Designing a minibinder against a PTS EIIA type-2 domain

The target is a PTS EIIA type-2 domain-containing protein from Leptotrichiaceae.

Target sequence: MLKDVLFDDTTLIDIDIKDKIDLFTKITKISKEKGYISDEQGVIEDFYAKEQNTETYLGTECAIPHARSSRILKNVIFFVRVKNSIKWSDEDNAKFIFAILAKENDVDKHIDMLMAVSKKVLDPKVLDVLRKSNSREEILDILCK

Starting binder sequence: MLSEEEKKEIAREVAKELGEEFIKLAKEYYSDEEIPKGFKVFLKNLKLFFNIINGGKDDFDFF

Co-folded model of the target and the binder:
Amino acid sequence: MLKDVLFDDTTLIDIDIKDKIDLFTKITKISKEKGYISDEQGVIEDFYAKEQNTETYLGTECAIPHARSSRILKNVIFFVRVKNSIKWSDEDNAKFIFAILAKENDVDKHIDMLMAVSKKVLDPKVLDVLRKSNSREEILDILCK
Amino acid sequence: MLSEEEKKEIAREVAKELGEEFIKLAKEYYSDEEIPKGFKVFLKNLKLFFNIINGGKDDFDFF
Repeated sequence: MLKDVLFDDTTLIDIDIKDKIDLFTKITKISKEKGYISDEQGVIEDFYAKEQNTETYLGTECAIPHARSSRILKNVIFFVRVKNSIKWSDEDNAKFIFAILAKENDVDKHIDMLMAVSKKVLDPKVLDVLRKSNSREEILDILCK
Repeated sequence: MLSEEEKKEIAREVAKELGEEFIKLAKEYYSDEEIPKGFKVFLKNLKLFFNIINGGKDDFDFF
């Protein structure tokens, strides 16, 4: 499941991110360059609209920001391990971000992507690898297995 | 746009699938101290699913 939506160019390991806006800016820049979205600023706004209406921090240093709109041309997940944890809410800092980009008319795929991510976030063995590994290949393997 | 009955059916399927995964993980890999924390993560995931199913609104009674 994740192997179909998580790519080498959407797997960002130990990148230097200041805050949520910096994160979303980097994600949407890559997405536009790769043809996954039609509008960088519009998708940033899509992410923030969801952040205002639902809690996207799950605990265990993980956050799942998500956007579904017509500006999204391809169903994609970004996995991001930030170099230094970023503030996600007043009480919570995120180290691992699973950003979901979903096509507007594809609720079933959006649900499938979240299910695949949720099963990984619940698994302590996966989280241990994500926290400790310095191998891009190992990280991709544990997420896509 | 999903009907109310479609939303409930999808919500039940999600709760079953994720709940079975949580139980499996809790039995095999969680210590007693980890179980309450893992359960909170499980509940937060369910809330995200139900929000998505209900078009971004939290007013759906899925239980």

Every structure and every binding outcome described here comes from computational prediction, not from measurement.

1. What happens when the starting binder receives V14->I + K44->E? Predicted binding is much weaker, and the parent sequence stays. In the parent, V14 on the binder's first helix rests against target M115, while K44 on its second helix touches target L58 and forms a salt bridge with E55. The variant cannot be placed reliably. Facing E55 with another negative charge is a plausible cause, though the two substitutions are not tested separately.

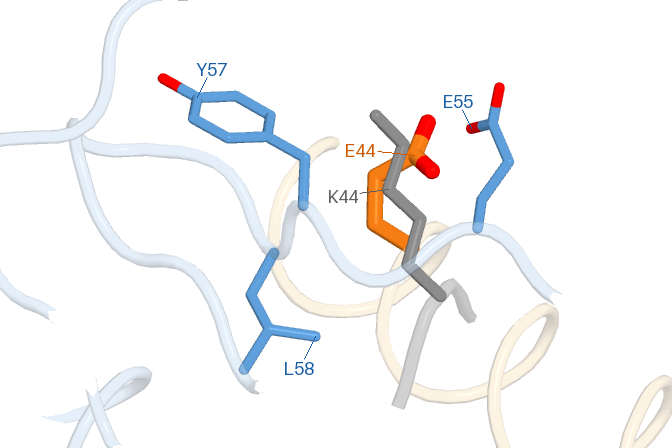
Binder K44->E beside target E55, Y57 and L58, with the old side chain in gray, the new one in orange and target residues in blue. Throughout, dashed lines are the polar contacts of just the one model drawn; the text goes by what most predictions agree on, which may be fewer bonds.

2. How does the binder fare with Y30->M + N45->Y + N51->Y? The combination is expected to hurt badly and is dropped. Binder Y30 had hydrogen-bonded to the backbone of target L122, binder N45 had hydrogen-bonded to target S118, and binder N51 had touched target T54. No dependable complex emerges. Methionine lacks tyrosine's hydroxyl, and the new rings may crowd the second helix's contact face.

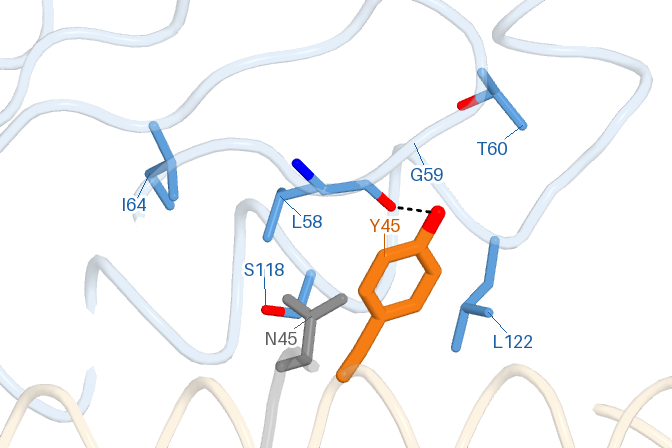
Binder N45->Y among target L58, I64, S118 and L122.

3. What does L48->F do on the binder's second helix? Predicted binding is weaker, so leucine stays. Where leucine contacts target L114, phenylalanine also reaches T54, E55, T56, L58 and I64. However, binder K44 loses its packing against target E55, and binder I53 loses target I111. The ring may win its contacts by displacing its neighbours, so touching more of the target need not mean fitting better.

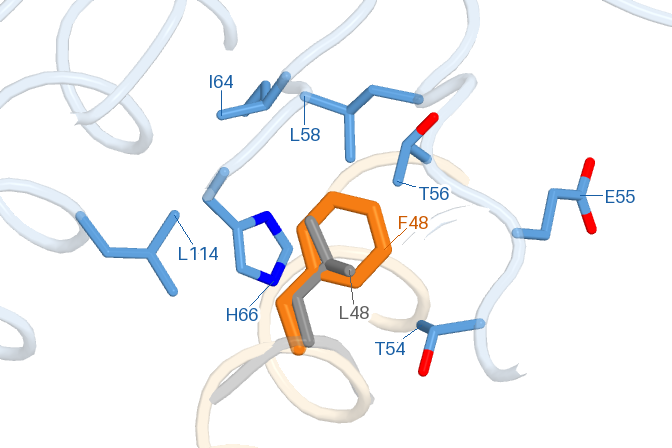
Binder L48->F among target T54, E55, T56, L58, I64 and L114.

4. What about V14->I + E17->Y, both on the first helix? The pair is predicted to be strongly deleterious and is discarded. Both original residues lie against target M115, and binder E17 also forms a salt bridge with target K119. The variant has no trustworthy placement. Tyrosine cannot supply that charge pairing, but V14->I was also present in round 1, so either substitution could be responsible.

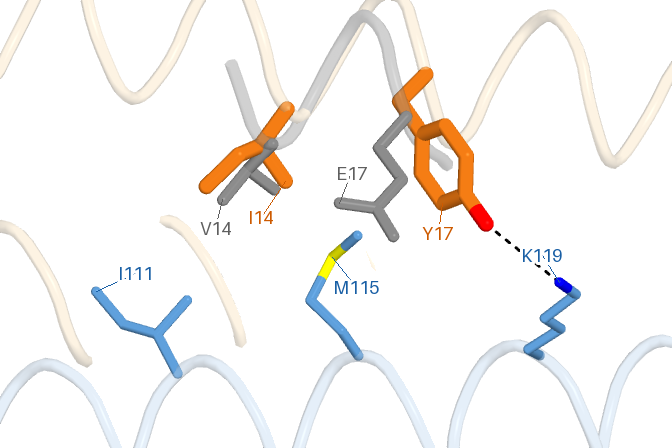
Binder V14->I + E17->Y beside target I111, M115 and K119.

5. Does L18->A + I53->L help or hurt? It is expected to hurt greatly, leaving the parent sequence in place. Binder L18 had contacted target M115 and L122, and binder I53 had contacted target I111. With the new arrangement uncertain, one can only infer that alanine is too short to cover that nonpolar surface, or that the altered branching at position 53 matters.

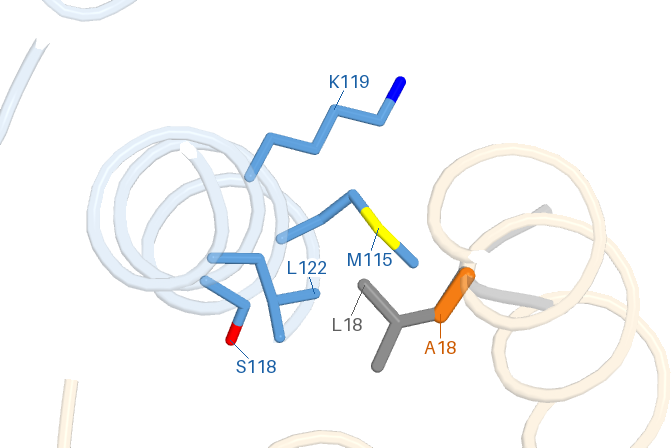
Binder L18->A, overlaid on the parent's pose, near target M115, S118, K119 and L122.

6. How do the predictions respond to L18->F + L48->W? Predicted binding is far weaker, and both binder leucines remain. They meet target M115 and L122 from position 18, and L114 from position 48, whereas the aromatic variant finds no convincing fit. Excess bulk would agree with round 3, although the contribution of each ring is unknown.

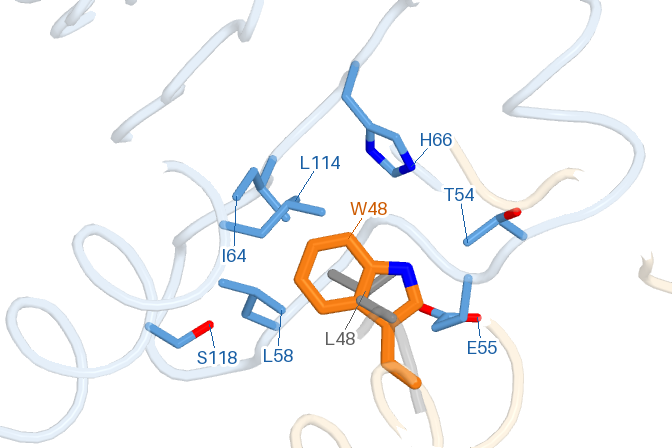
Binder L48->W among target E55, L58, I64, H66 and L114.

7. What follows from K44->F alone? This substitution is predicted to be highly deleterious and is not kept. Binder K44 offers a hydrocarbon stem to target L58 and a positive tip to target E55. Phenylalanine can offer only the nonpolar part, and the modelled complex becomes unreliable. Together with round 1, this suggests that the salt bridge matters.

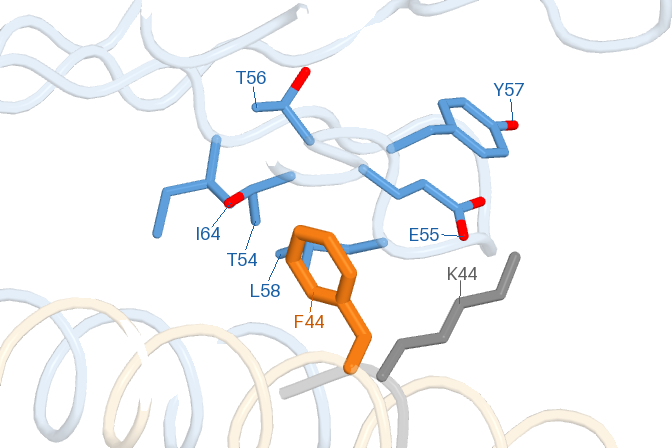
Binder K44->F near target E55, Y57 and L58.

8. And what of E17->L by itself? Predicted binding is much weaker, so the parent sequence is unchanged. The binder's glutamate had leaned on target M115 and paired with K119, while leucine only grazes M115. A branched, nonpolar side chain seems poorly suited to this spot beside a charged lysine.

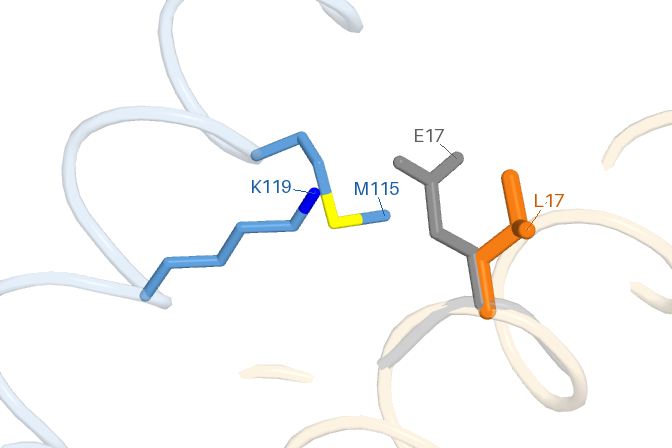
Binder E17->L beside target M115 and K119.

9. Where does E17->Q + Y29->R lead? Predicted binding is stronger, and this variant becomes the parent sequence. Binder Q17 keeps contact with target M115 but gives up the salt bridge to K119. At the end of the first helix, R29 preserves tyrosine's contacts with target P124 and K125 and adds a salt bridge to D123, despite the nearby positive charge of K125. That new pairing may drive the gain, though it is not isolated. Position 17 can evidently do without a charge here, perhaps because glutamine retains glutamate's shape and polarity.

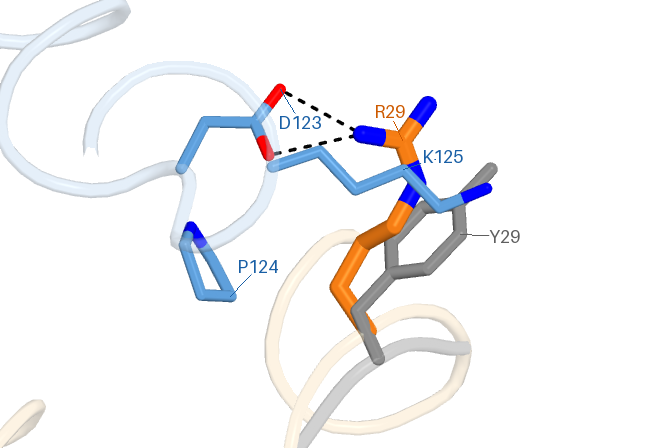
Binder Y29->R beside target D123, P124 and K125.

10. What does L48->Q do to this parent sequence? It is expected to hurt severely and is set aside. Binder L48 now lies against target L58, I64 and L114, and the glutamine variant has no well-defined position on the target. In these surroundings, the amide may be shielded from water without finding hydrogen bonds to compensate.

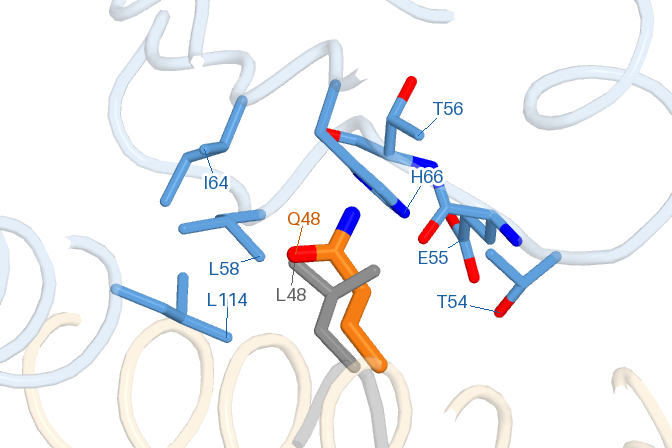
Binder L48->Q, overlaid on the parent's pose, among target L58, I64, H66 and L114.

11. How does L18->H + N45->E + K47->F turn out? Predicted binding is far weaker, and none of the three is retained. Binder L18 had covered target M115 and L122, binder N45 had met target L58 and S118, and binder K47 had only brushed target T54. The variant's contacts cannot be read with confidence. Bringing a polar ring and a negative charge against largely nonpolar surface is a possible explanation.

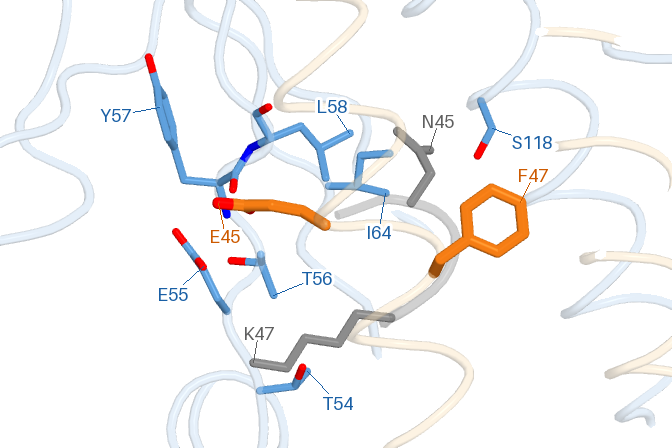
Binder N45->E + K47->F, overlaid on the parent's pose, near target T54, E55, L58 and S118.

12. What is the effect of L25->R + D58->K? The pair is predicted to be strongly deleterious, so the parent sequence stands. Binder L25, on the first helix, sits against target L122 and D123, while binder D58, in a loop, skims target N53 and T54. No reliable complex is obtained. Losing leucine's packing is a reasonable suspect, but the charge reversal could also contribute.

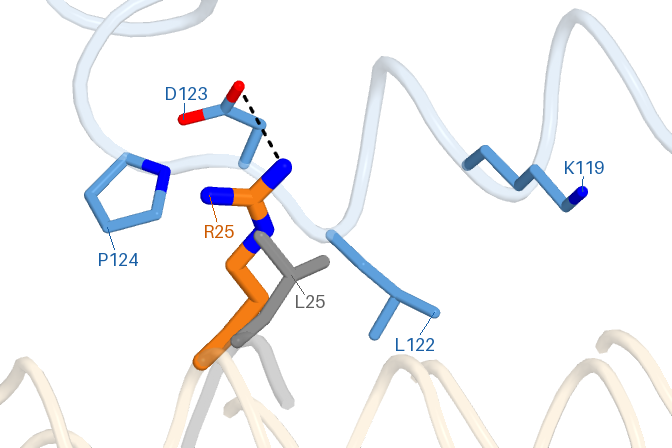
Binder L25->R near target K119, L122, D123 and P124.

13. What comes of L25->H + Y30->K + G56->S? These substitutions are expected to hurt substantially and are dropped. Binder L25 and Y30 both engage the region around target L122, whereas binder G56 makes only glancing contact with target K50 and N53. The variant's placement is uncertain. Disturbing the L122 region would fit rounds 2 and 12, although replacing glycine may also restrict its loop.

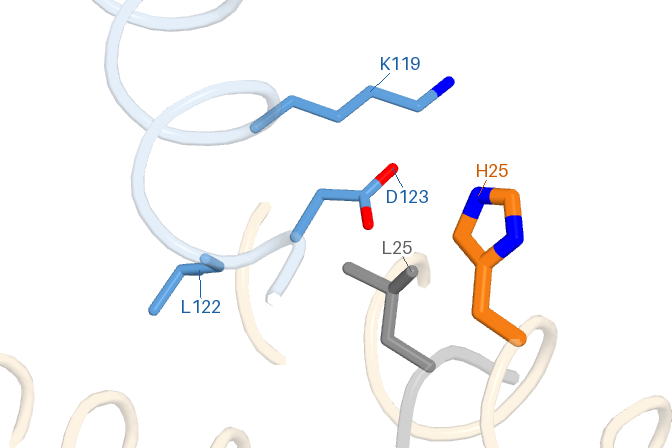
Binder L25->H beside target K119, L122 and D123.

14. What happens with G38->M on the second helix? It is predicted to be beneficial and joins the parent sequence. Glycine scarcely reaches target L122, whereas methionine settles against both L122 and T60. Farther along the binder, N51 and the backbone of G56 gain hydrogen bonds to target N53. The gain belongs to this single substitution, probably because a flexible nonpolar side chain fills unused space. Methionine also favors a helix more than glycine does.

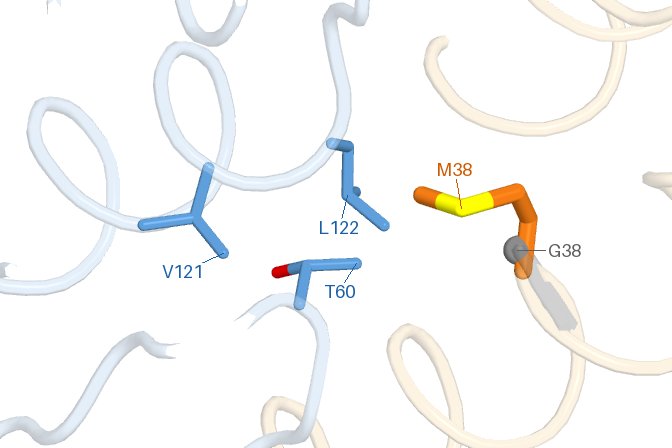
Binder G38->M near target T60, V121 and L122.

15. How does the binder respond to L2->Y + N45->A + L48->Q? Predicted binding is stronger, and all three enter the parent sequence. Binder L2 had no steady contact, but Y2 reaches target V107 and hydrogen-bonds to D108. Binder A45 gives up asparagine's hydrogen bond to target S118. Binder Q48 trades leucine's nonpolar contacts for hydrogen bonds to target H66 and the backbone of E55. Elsewhere, binder N51 gains a hydrogen bond to target K50, while binder I52, I53 and D58 lose interactions with target H66, I111 and T54, respectively. Recall that L48->Q alone was expected to hurt severely in round 10. The smaller neighbour at position 45 may let glutamine reach its partners, but Y2 or the inherited M38 could also explain the difference.

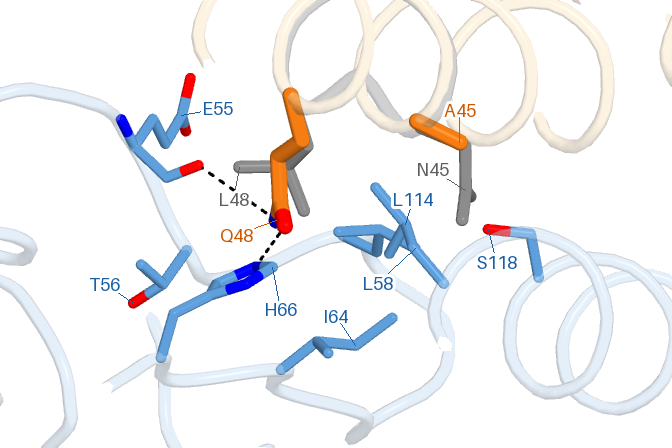
Binder N45->A + L48->Q among target E55, L58, H66, L114 and S118.

16. What does V14->W + N51->Q + K57->E bring? The set is predicted to be neutral and is not adopted. Binder W14 keeps target M115 and adds I111 and L114, including a hydrogen bond to the I111 backbone. Binder Q51 still touches target T54 but loses the hydrogen bonds to K50 and N53, and binder position 57 remains peripheral. Binder Q48 also switches its backbone partner from target E55 to I64. Gains and losses may simply cancel.

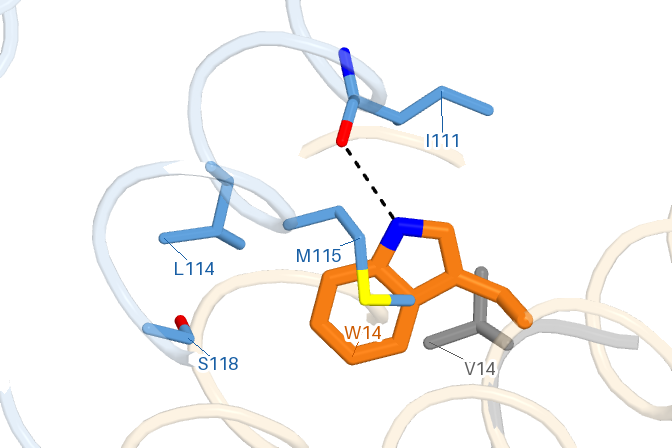
Binder V14->W beside target I111, L114, M115 and S118.

17. Does I52->Y change the picture? Predicted binding is weaker, and isoleucine stays. Tyrosine extends this second-helix position from target H110 to R68, V107 and I111 as well. Meanwhile, binder Q48 loses its hydrogen bond and packing with target H66, and binder K44 loses packing with target E55. As in round 3, a larger ring appears to gain contacts at its neighbours' expense.

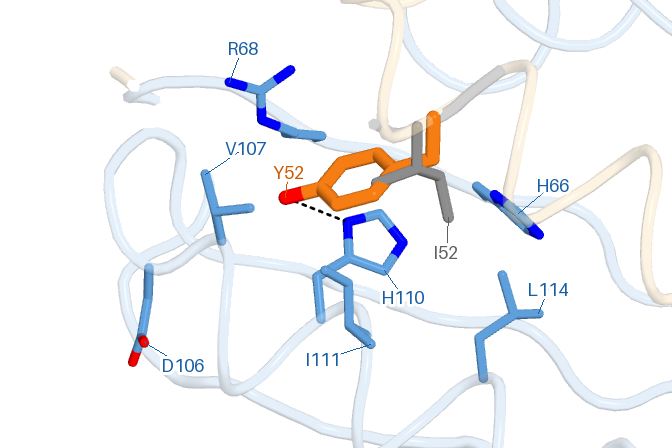
Binder I52->Y among target H66, R68, V107, H110 and I111.

18. What results from F49->L + F50->L + I52->V? Predicted binding is about the same, so the parent sequence is retained. Binder L49 meets target I111, L114 and M115 just as phenylalanine does, and binder position 50 has no steady contact either way. Binder V52 keeps target H110 and adds I111. Elsewhere, binder Y2 gains packing while Q17 and Q48 lose some. Somewhat smaller nonpolar side chains seem adequate here.

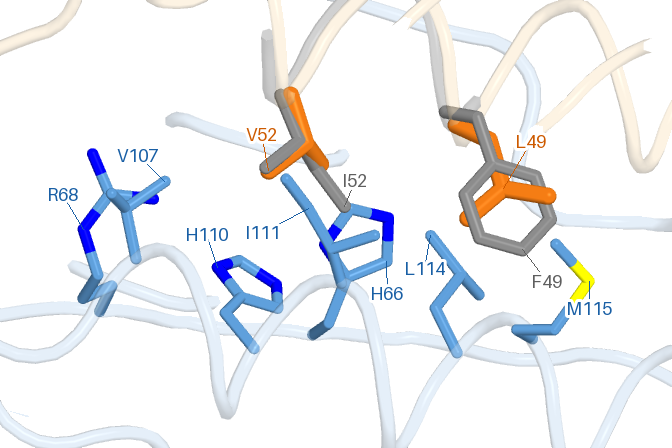
Binder F49->L + I52->V near target H110, I111, L114 and M115.

The best design overall is the one from round 15. It carries L2->Y + E17->Q + Y29->R + G38->M + N45->A + L48->Q, its interface is modelled with confidence, and its predicted binding is much stronger than that of the starting binder.

Final binder sequence: MYSEEEKKEIAREVAKQLGEEFIKLAKERYSDEEIPKMFKVFLKALKQFFNIINGGKDDFDFF

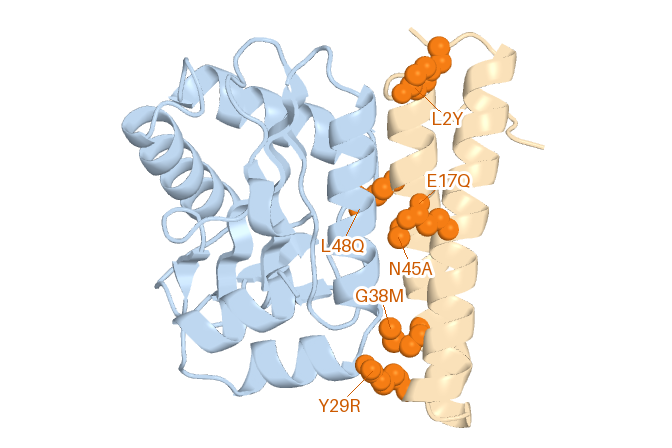
The whole final complex, with the target in pale blue, the binder in pale orange and side chains that differ from the start as orange spheres.

What, then, does this target want from a binder? The predictions favor a nonpolar centre, with binder V14, L18, L25, M38, V41 and F49 covering target L58, I111, L114, M115 and L122, and a modest aliphatic residue at binder position 52 against target H110. Methionine at position 38 has the clearest individual support.

Around that centre, they favor matched polar groups: binder K44 opposite target E55, binder R29 opposite target D123, and binder Y30 at the backbone of target L122. Binder Y2 pairs with target D108, binder N51 with target K50 and N53, and a long polar side chain suits binder position 17. Glutamine at binder position 48 can engage target H66 and the E55 backbone, but it is favored only in the company of Y2, M38 and A45.

The predictions argue against removing the positive charge at binder position 44, placing leucine at 17, or putting aromatic rings at 48 and 52. They also discourage replacing binder L18, L25 or Y30, although that evidence comes only from combined substitutions. Added bulk is favored where it fills an empty space while leaving neighbouring interactions intact.